# Varying a minibinder against a Marinomonas acetyltransferase

The target is a GCN5-related N-acetyltransferase from Marinomonas.

Target sequence: MSLSYGGEIRLAVLDDAPAILDIFQHCDLFASTGHRQDHIGLIDVMDWLESVTDNHPMLVLEEQGKVIAWCSVEPFYGLPAFDSACEVSVYVSPNWQGKGVGTQLFQYLETNQIEFGFTHLVAYIYASNLESQGFFKRQGFDQWGLLPNIAQNEQIKEDVFILGREF

Starting binder sequence: HRYGGKFTLEDIEQIVEEVLDLYAGRLEGLEGAAANRARIAPFLVKFAIYLAERGATEDEIREELKQVVEYFLERLERAQ

Predicted structure:
């Protein structure tokens, strides 16, 4: 079955690390501020990819052979009582935002929820990132909390909303 | 074809081989040295192409490749 915009979703592989980094750097509020030594680099993304498990995947969406979006599912908290809760992140290349790409990635997670083994997803979203807040609310997330000024560098500080969904 | 308007594939491959040669002693000290080099080199070529297309200079490419080689070596050395 061909997709209307031709995108394909698959597990991320090590070769995707530069594209994942590029998308992250264009989307994250802190990627262009503060000291460059404190920024996420290629080695950090390679470490993220090494941490992937069957229950905590990283996925990419390709359009005509180019990675244009990615998402990650990570452990929520390091104790057994929380094993069915996961943190989710979704990043879409700026030129592809507002075109249903993030929804397609999230729908893939919904469809495979049982195989990935989560009953709850949690997203940490900067208070100034209204687009991501809207995206997750459209995916059925509600605000479960607020972490005041928890994200910061020497230039900026941000409140972080905790958005959550029970499946 | 020129990546970033500057580098042919041959230029990229030469840069990758020269960077790997800086680490030849550490690579040869590990079990499966030829197999390890054969796995690392194509990844470095893809990464160097990515950097070139983003406008990196040759010096910037070499420095980034060294960091990636060191990353692989540290893991390989711990596994032995």
């Amino acid at each position: 079955m061909s997709l209307s915009y031709g995108g394909e979703i698959r597990l991320a592989v090590l070769d995707d690390a530069p594209a994942i980094l590029d998308i992250f750097q264009h989307c994250d509020l802190f990627a262009s501020t503060g000291h460059r030594q404190d920024h996420i680099g290629l080695i950090d993304v390679m470490d993220w990819l090494e941490s992937v498990t069957d229950n905590h995947p990283m996925l990419v969406l390709e359009e005509q052979g180019k990675v244009i979006a990615w998402c990650s599912v990570e452990p929520f908290y390091g104790l057994p009582a929380f094993d069915s809760a996961c943190e989710v992140s979704v990043y879409v290349s700026p030129n592809w935002q507002g075109k249903g790409v993030g929804t397609q990635l999230f729908q893939y997670l919904e469809t495979n929820q049982i195989e990935f083994g989560f009953t709850h997803l949690v997203a940490y979203i900067y208070a100034s990132n209204l687009e991501s807040q809207g995206f997750f609310k459209r995916q059925g997330f509600d605000q479960w909390g607020l972490l005041p000024n928890i994200a910061q560098n020497e230039q900026i500080k941000e409140d972080v909303f905790i958005l959550g969904r029970e499946f | 074809h020129r990546y970033g308007g500057k580098f042919t594939l041959e230029d990229i491959e030469q840069i990758v081989e020269e960077v790997l040669d800086l680490y030849a002693g550490r690579l040869e000290g590990l079990e499966g040295a030829a197999a390890n080099r054969a796995r690392i080199a194509p990844f470095l070529v893809k990464f160097a192409i990515y950097l070139a297309e983003r406008g990196a200079t040759e010096d910037e490419i070499r420095e980034e490749l060294k960091q990636v080689v060191e990353y692989f070596l540290e893991r390989l050395e711990r596994a032995q």

All structures and outcomes here are computed predictions, and none has been tested in the lab.

## Round 1: Phe72→Met

Q: What does Phe72→Met do in the binder's third helix?

A: It is expected to make little difference. Phe72 rests against the target's Leu14 and Met46, while methionine reaches only Met46. Gains elsewhere may offset the loss: binder Arg54 hydrogen-bonds to target His26, and binder Val68 meets target Met46. The starting design remains the template, the best design so far and the base for the next replacement.

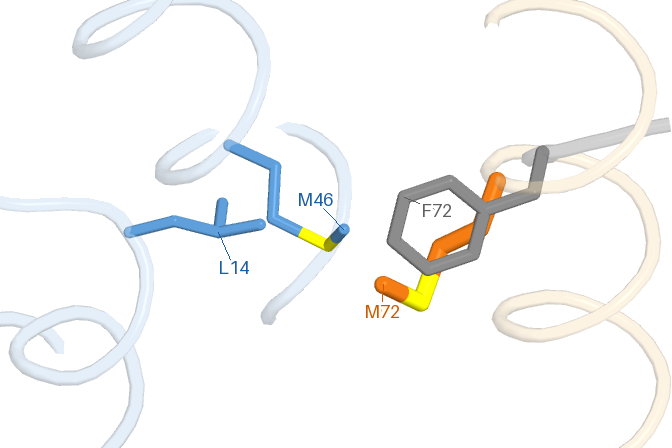
Phe72→Met beside target Leu14 and Met46, with the old side chain gray, the new one orange and target residues blue. Only one of the repeated predictions is pictured each time, with dashes for its possible hydrogen bonds; the description keeps to bonds found in a majority of the models.

## Round 2: Tyr71→Trp

Q: How does the binder fare with Tyr71→Trp, one position earlier?

A: This is expected to help greatly. Tyr71 lies against the target's Ile43 and Met46 and hydrogen-bonds to its Asp47 and Glu50. Tryptophan keeps these partners, though it packs against Glu50 instead of bonding to it. Its broader ring probably covers the patch better while still offering a hydrogen bond donor. Binder Gln67 and Val68 also settle against target Ile43 and Met46, respectively. Trp71 joins the template.

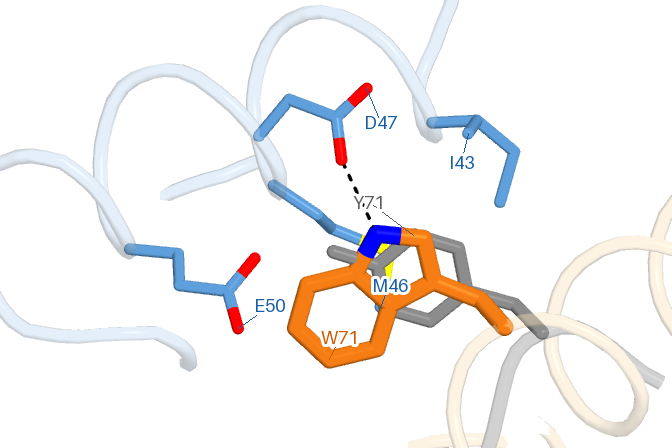
Tyr71→Trp with target Ile43, Met46, Asp47 and Glu50.

## Round 3: Lys46→Asp and Phe47→Arg

Q: What if the binder's second helix takes Lys46→Asp and Phe47→Arg together?

A: The pair is expected to hurt badly and is dropped. Lys46 grazes the target's Asp15 and Pro18, whereas aspartate finds no lasting partner. Arg47 still meets target Leu42. Binder Tyr50 gains a hydrogen bond to target Asp22 but leaves Leu21, and binder Arg54 loses its bond to target Gln25. An acid near another acid, or a charge against a leucine, could each be responsible.

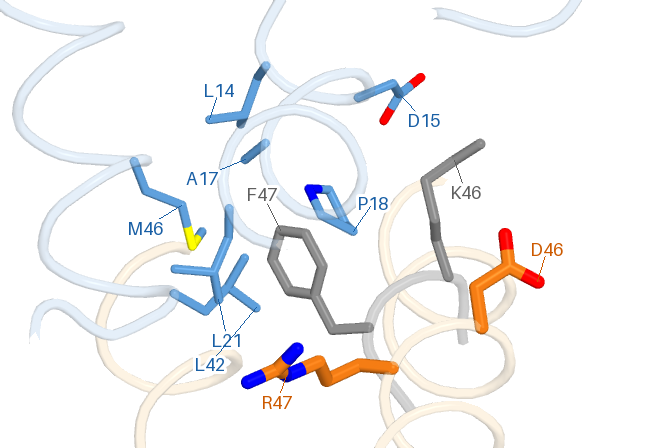
Lys46→Asp and Phe47→Arg near target Asp15, Pro18, Leu21 and Leu42.

## Round 4: Arg54→His and Arg75→Tyr

Q: What comes of combining Arg54→His in the binder's second helix with Arg75→Tyr in its third?

A: Together they are expected to hurt a great deal. Arg54 forms a salt bridge with target Asp22 and a hydrogen bond with Gln25; histidine holds neither. Arg75 pairs with target Asp47 and Glu50; tyrosine only leans on Glu50. Lost charge pairing is the likely cost, although binder Arg78 picks up a bridge to target Glu50. The template keeps both arginines.

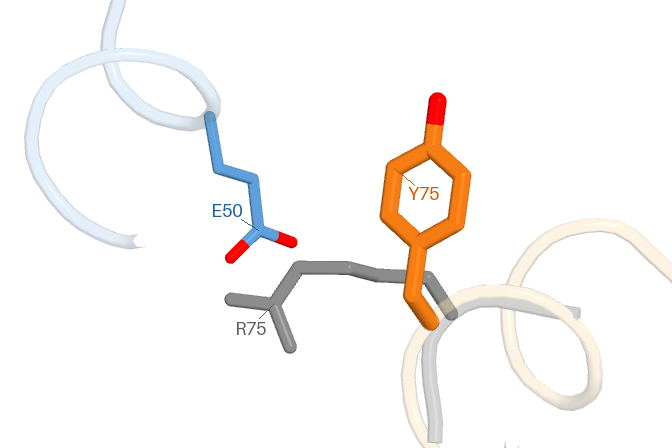
Arg75→Tyr beside target Glu50, with the old binder laid onto the new pose.

## Round 5: Phe47→Trp and Asp59→Ala

Q: How does the binder respond to Phe47→Trp in its second helix plus Asp59→Ala in its third?

A: The combination is expected to help, and both replacements carry forward. Phe47 touches only the target's Leu42, while tryptophan also spreads over its Pro18 and Leu21. Meanwhile, binder Tyr50 leaves target Leu21 and binder Arg54 releases target Gln25. Position 59 has no stable target contact in either form. Wider nonpolar coverage is a plausible explanation, but neither replacement is tested alone.

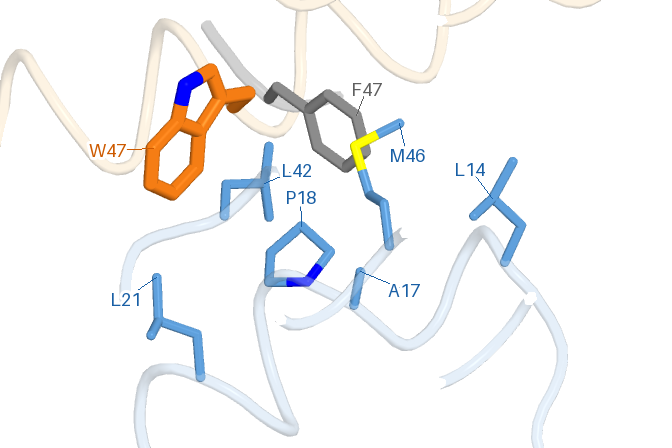
Phe47→Trp among target residues including Pro18, Leu21 and Leu42.

## Round 6: Trp71→Val

Q: What happens with Trp71→Val in the binder's third helix?

A: Valine is expected to hurt severely, so Trp71 stays. The tryptophan spans the target's Leu14, Ile43, Met46 and Glu50 and hydrogen-bonds to its Asp47. With valine, the binder cannot be placed reliably on the target. A small, branched side chain presumably leaves too much of this patch uncovered.

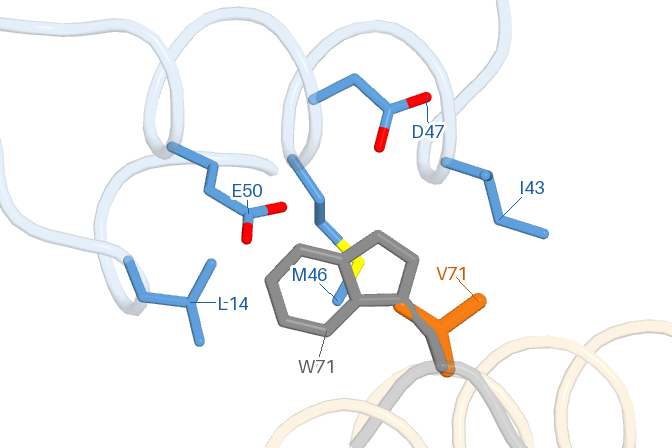
Trp71→Val with target Leu14, Ile43, Met46, Asp47 and Glu50.

## Round 7: Tyr50→Gln

Q: What is the effect of Tyr50→Gln in the binder's second helix?

A: It is expected to help, and Gln50 enters the template. Tyrosine lies against the target's Asp22 and hydrogen-bonds to its Gln25. Glutamine instead touches target Pro18 and bonds to that residue's backbone, while binder Arg54 regains its bond to target Gln25. The slim, flexible amide seems well suited to reaching a backbone carbonyl.

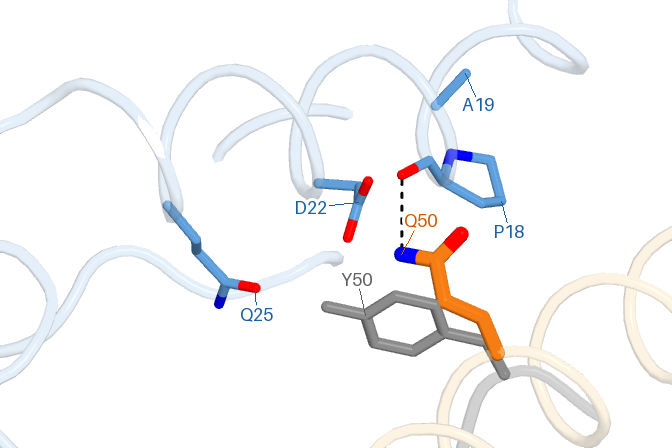
Tyr50→Gln beside target Pro18, Ala19, Asp22 and Gln25.

## Round 8: Arg54→Lys

Q: How does Arg54→Lys play out, a turn further along the binder?

A: No real change is expected. Like arginine, lysine forms a salt bridge with the target's Asp22 and a hydrogen bond with its Gln25, suggesting that either long, positive side chain serves. The template retains Arg54.

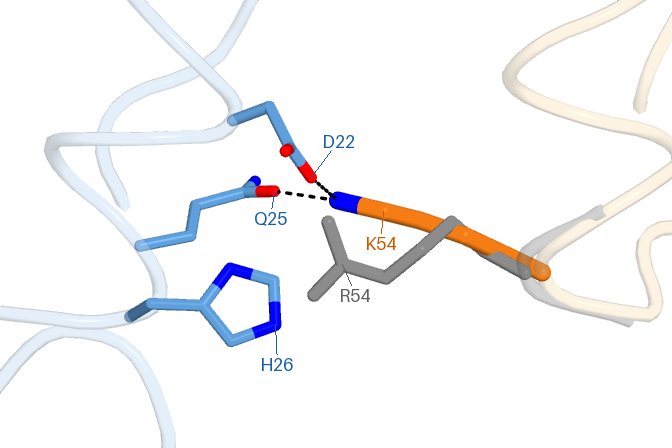
Arg54→Lys with target Asp22, Gln25 and His26.

## Round 9: Phe72→Met

Q: What does Phe72→Met do in the current template?

A: This time it is expected to hurt, and Phe72 stays. Methionine again keeps target Met46 and loses Leu14, but now nothing is gained elsewhere, and binder Arg39 loses a salt bridge to target Asp15. The contrast with round 1 suggests that a replacement's cost depends on the rest of the design.

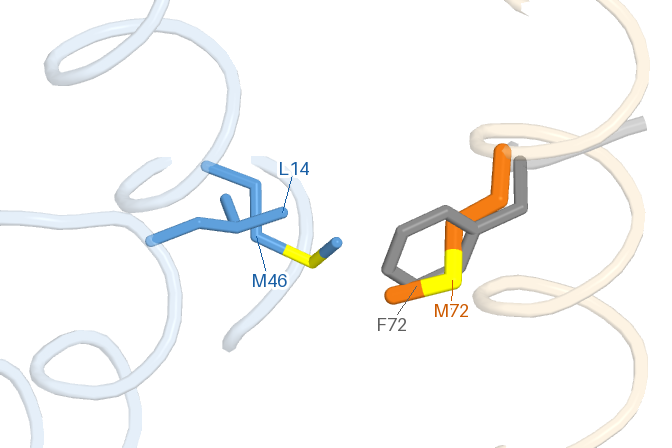
Phe72→Met next to target Leu14 and Met46.

## Round 10: Trp71→Leu

Q: Where does Trp71→Leu leave the binder?

A: Leucine is expected to hurt heavily and is set aside. The prediction gives no dependable arrangement of the complex, so there are no new contacts to read. Though larger than valine, leucine lacks both tryptophan's flat face and its donor for target Asp47. Being nonpolar is apparently not enough here.

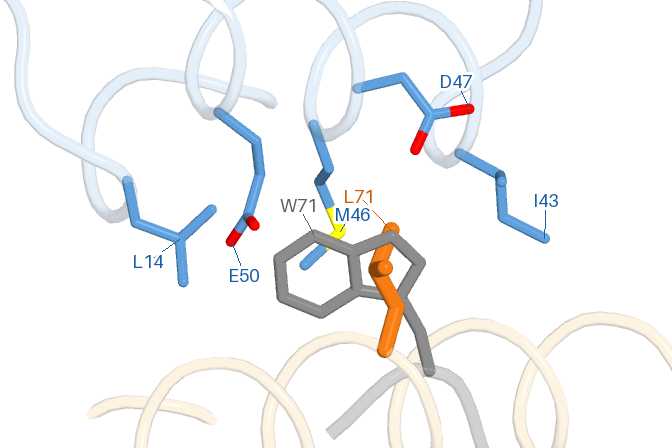
Trp71→Leu with target Leu14, Ile43, Met46, Asp47 and Glu50.

## Round 11: Arg75→Met

Q: What follows from Arg75→Met in the binder's third helix?

A: The replacement is expected to hurt sharply. Methionine still lies against the target's Glu50 but cannot form arginine's salt bridges with Asp47 and Glu50. Binder Gln67 also leaves target Ile43, while binder Phe43 gains target Leu14. Since packing at position 75 survives, the missing charge is the likely problem. Arg75 is kept.

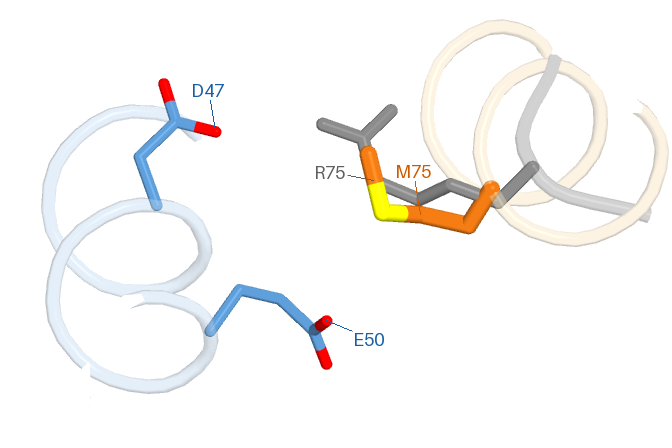
Arg75→Met beside target Asp47 and Glu50.

## Round 12: Arg39→Tyr and Lys46→Asn

Q: How do Arg39→Tyr and Lys46→Asn fare together in the binder's second helix?

A: They are expected to hurt, and neither is adopted. Tyr39 touches and hydrogen-bonds to target Asp15, where arginine makes a salt bridge. Lys46 bonds to the backbone of target Asp15 and rests on Pro18, but asparagine only brushes Pro18. Binder Phe43 gains target Leu14, and binder Gln67 loses target Ile43. Removing positive charge around Asp15 may matter, though this round cannot separate the replacements.

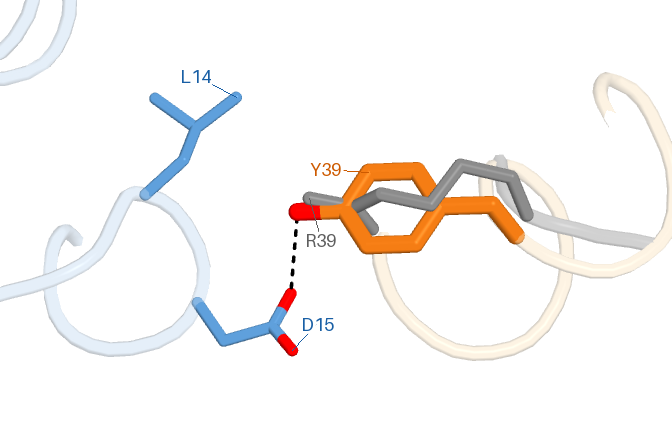
Arg39→Tyr near target Leu14 and Asp15.

## Round 13: Arg75→Leu

Q: What about Arg75→Leu in the binder?

A: It is expected to hurt a lot, leaving the template unchanged. Leucine touches the target's Glu50 but offers no charge to it or to Asp47, which probably explains the resemblance to methionine. Binder Phe43 picks up target Leu14, while binder Arg39 and Gln67 part from target Asp15 and Ile43, respectively.

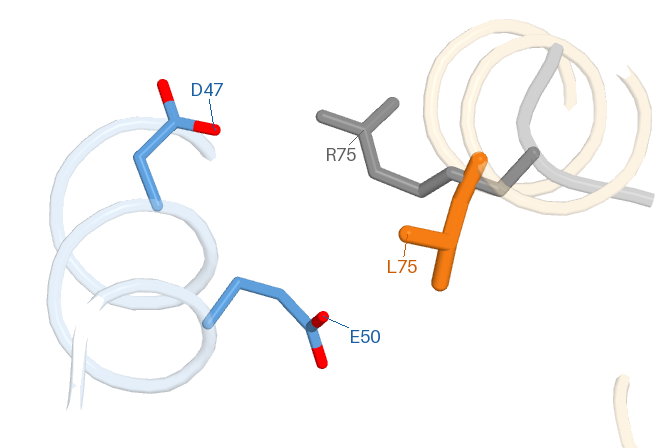
Arg75→Leu with target Asp47 and Glu50.

## Round 14: Val68→Met

Q: What does Val68→Met bring to the binder's third helix?

A: Methionine here is expected to hurt greatly, so Val68 remains. Valine sits against the target's Met46, whereas methionine extends to its Leu42. Binder Phe43 loses target Leu42 and gains Leu14, binder Arg39 loses its bridge to target Asp15, and binder Lys46 comes off target Pro18. The longer side chain may crowd its neighbours on the second helix.

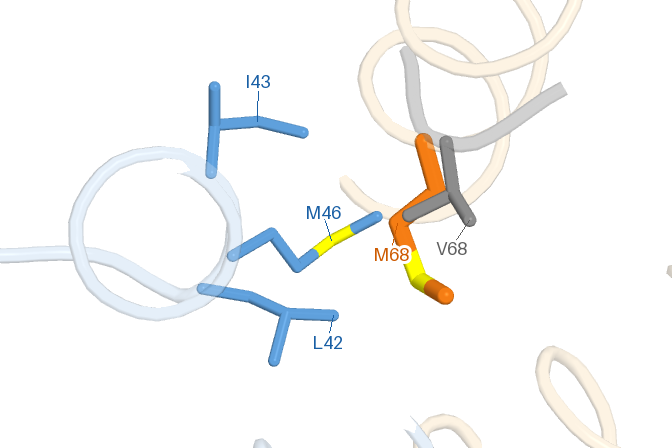
Val68→Met among target Leu42, Ile43 and Met46.

## Round 15: Lys46→Asn

Q: What does the binder's Lys46→Asn do on its own?

A: It is expected to be about neutral, and the template keeps Lys46. Asparagine gives up the backbone hydrogen bond to target Asp15 and only skims Asp15 and Pro18, while binder Phe43 gains target Leu14. This points to Arg39→Tyr, alone or in combination, as the source of the cost in round 12.

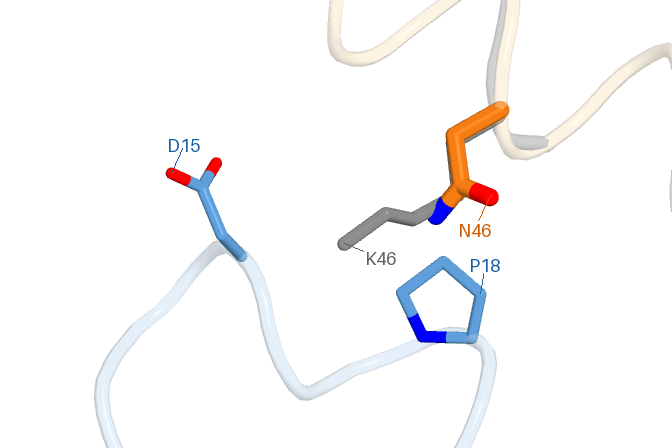
Lys46→Asn beside target Asp15 and Pro18.

## Round 16: Trp71→Val

Q: How does Trp71→Val fare now that the binder carries Gln50?

A: Once more it is expected to hurt severely, and it is discarded. The variant has no trustworthy position on the target. Gln50 apparently cannot make up for losing the ring that covers target Ile43 and Met46 and bonds to Asp47.

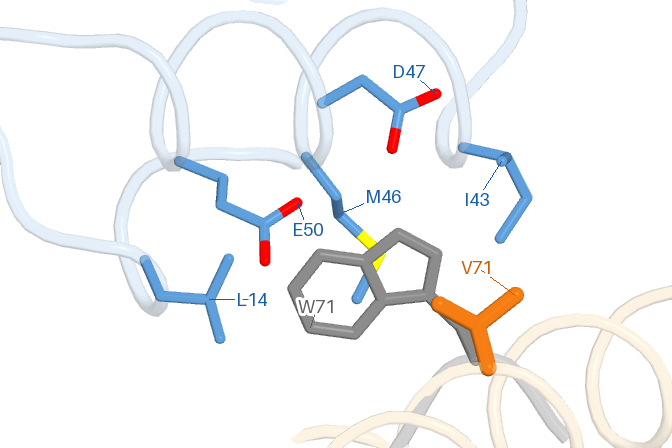
Trp71→Val near target Ile43, Met46 and Asp47, with the variant laid onto the earlier design's pose.

## Round 17: Phe72→Ile and Arg75→Ser

Q: What results from pairing Phe72→Ile with Arg75→Ser in the binder?

A: This pair is expected to hurt badly, and the template stands. Phe72 covers target Leu14 and Met46, and Arg75 bridges to target Asp47 and Glu50, but the variant's placement is too uncertain to compare. Losing the charge fits earlier rounds, though isoleucine may contribute too.

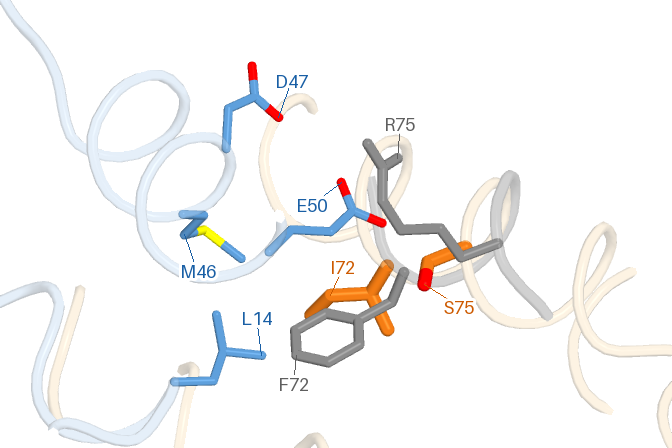
Phe72→Ile and Arg75→Ser near target Leu14, Met46, Asp47 and Glu50, with the variant laid onto the earlier design's pose.

## Round 18: Trp71→Ile and Phe72→Trp

Q: What happens when the binder takes both Trp71→Ile and Phe72→Trp?

A: The two are expected to hurt a great deal and are not kept. Both new side chains touch only target Ile43, giving up Leu14, Met46, Asp47 and Glu50. Binder Trp47 gains target Asp22 and Gln25, binder Phe43 trades target Leu42 for Leu14, and binder Arg39 and Lys46 lose their bonds to target Asp15. The binder seems to shift, so a tryptophan next door is probably no substitute for Trp71.

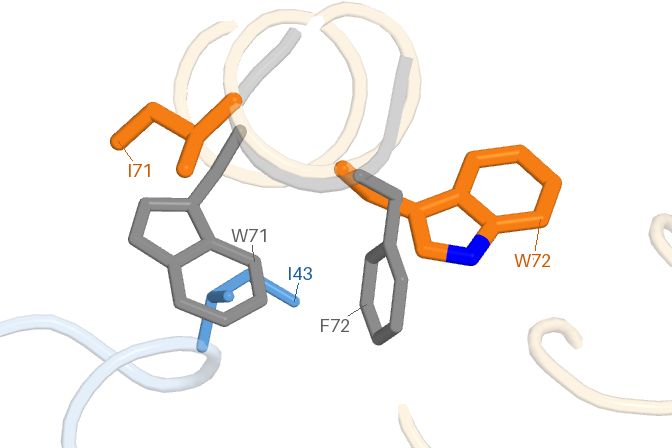
Trp71→Ile and Phe72→Trp beside target Ile43, with the old binder laid onto the new pose.

## What the predictions favor

The best design is the template from round 7, carrying Phe47→Trp, Tyr50→Gln, Asp59→Ala and Tyr71→Trp. It ranks far above the start, and its interface is predicted with confidence.

Final binder sequence: HRYGGKFTLEDIEQIVEEVLDLYAGRLEGLEGAAANRARIAPFLVKWAIQLAERGATEAEIREELKQVVEWFLERLERAQ

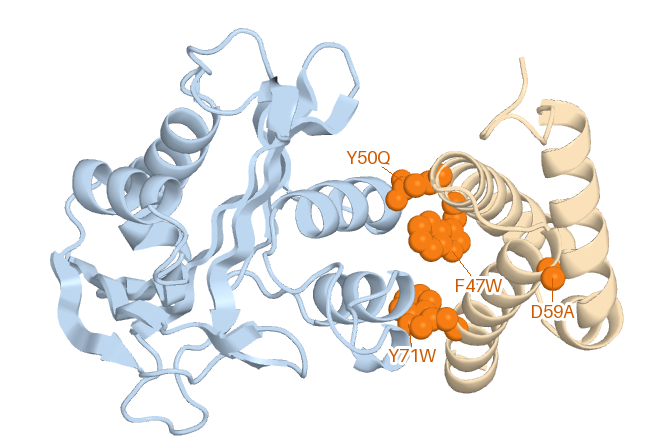
The whole final complex, with the target pale blue, the binder pale orange and side chains that differ from the start as orange spheres.

On the binder's third helix, the predictions favor tryptophan at 71, covering the target's Leu14, Ile43 and Met46 and bonding to its Asp47. Beside it, they prefer a compact valine at 68, phenylalanine at 72, and arginine at 75 to pair with target Asp47 and Glu50.

On the second helix, the favored design lays Phe43 and Trp47 over the target's nonpolar surface around Pro18 and Leu42, though Trp47 is only tested alongside Ala59. Glutamine suits binder position 50, where it reaches the target backbone. Positive charges flank this patch: arginine at 39 for target Asp15, and arginine or lysine at 54 for target Asp22. Binder position 46 tolerates asparagine.

The predictions argue most clearly against smaller aliphatic residues at binder position 71, uncharged ones at 75 and a long methionine at 68, and also against combining Asp46 with Arg47 in the binder. Overall, they favor an aromatic centre bordered by positive side chains that meet the target's acids.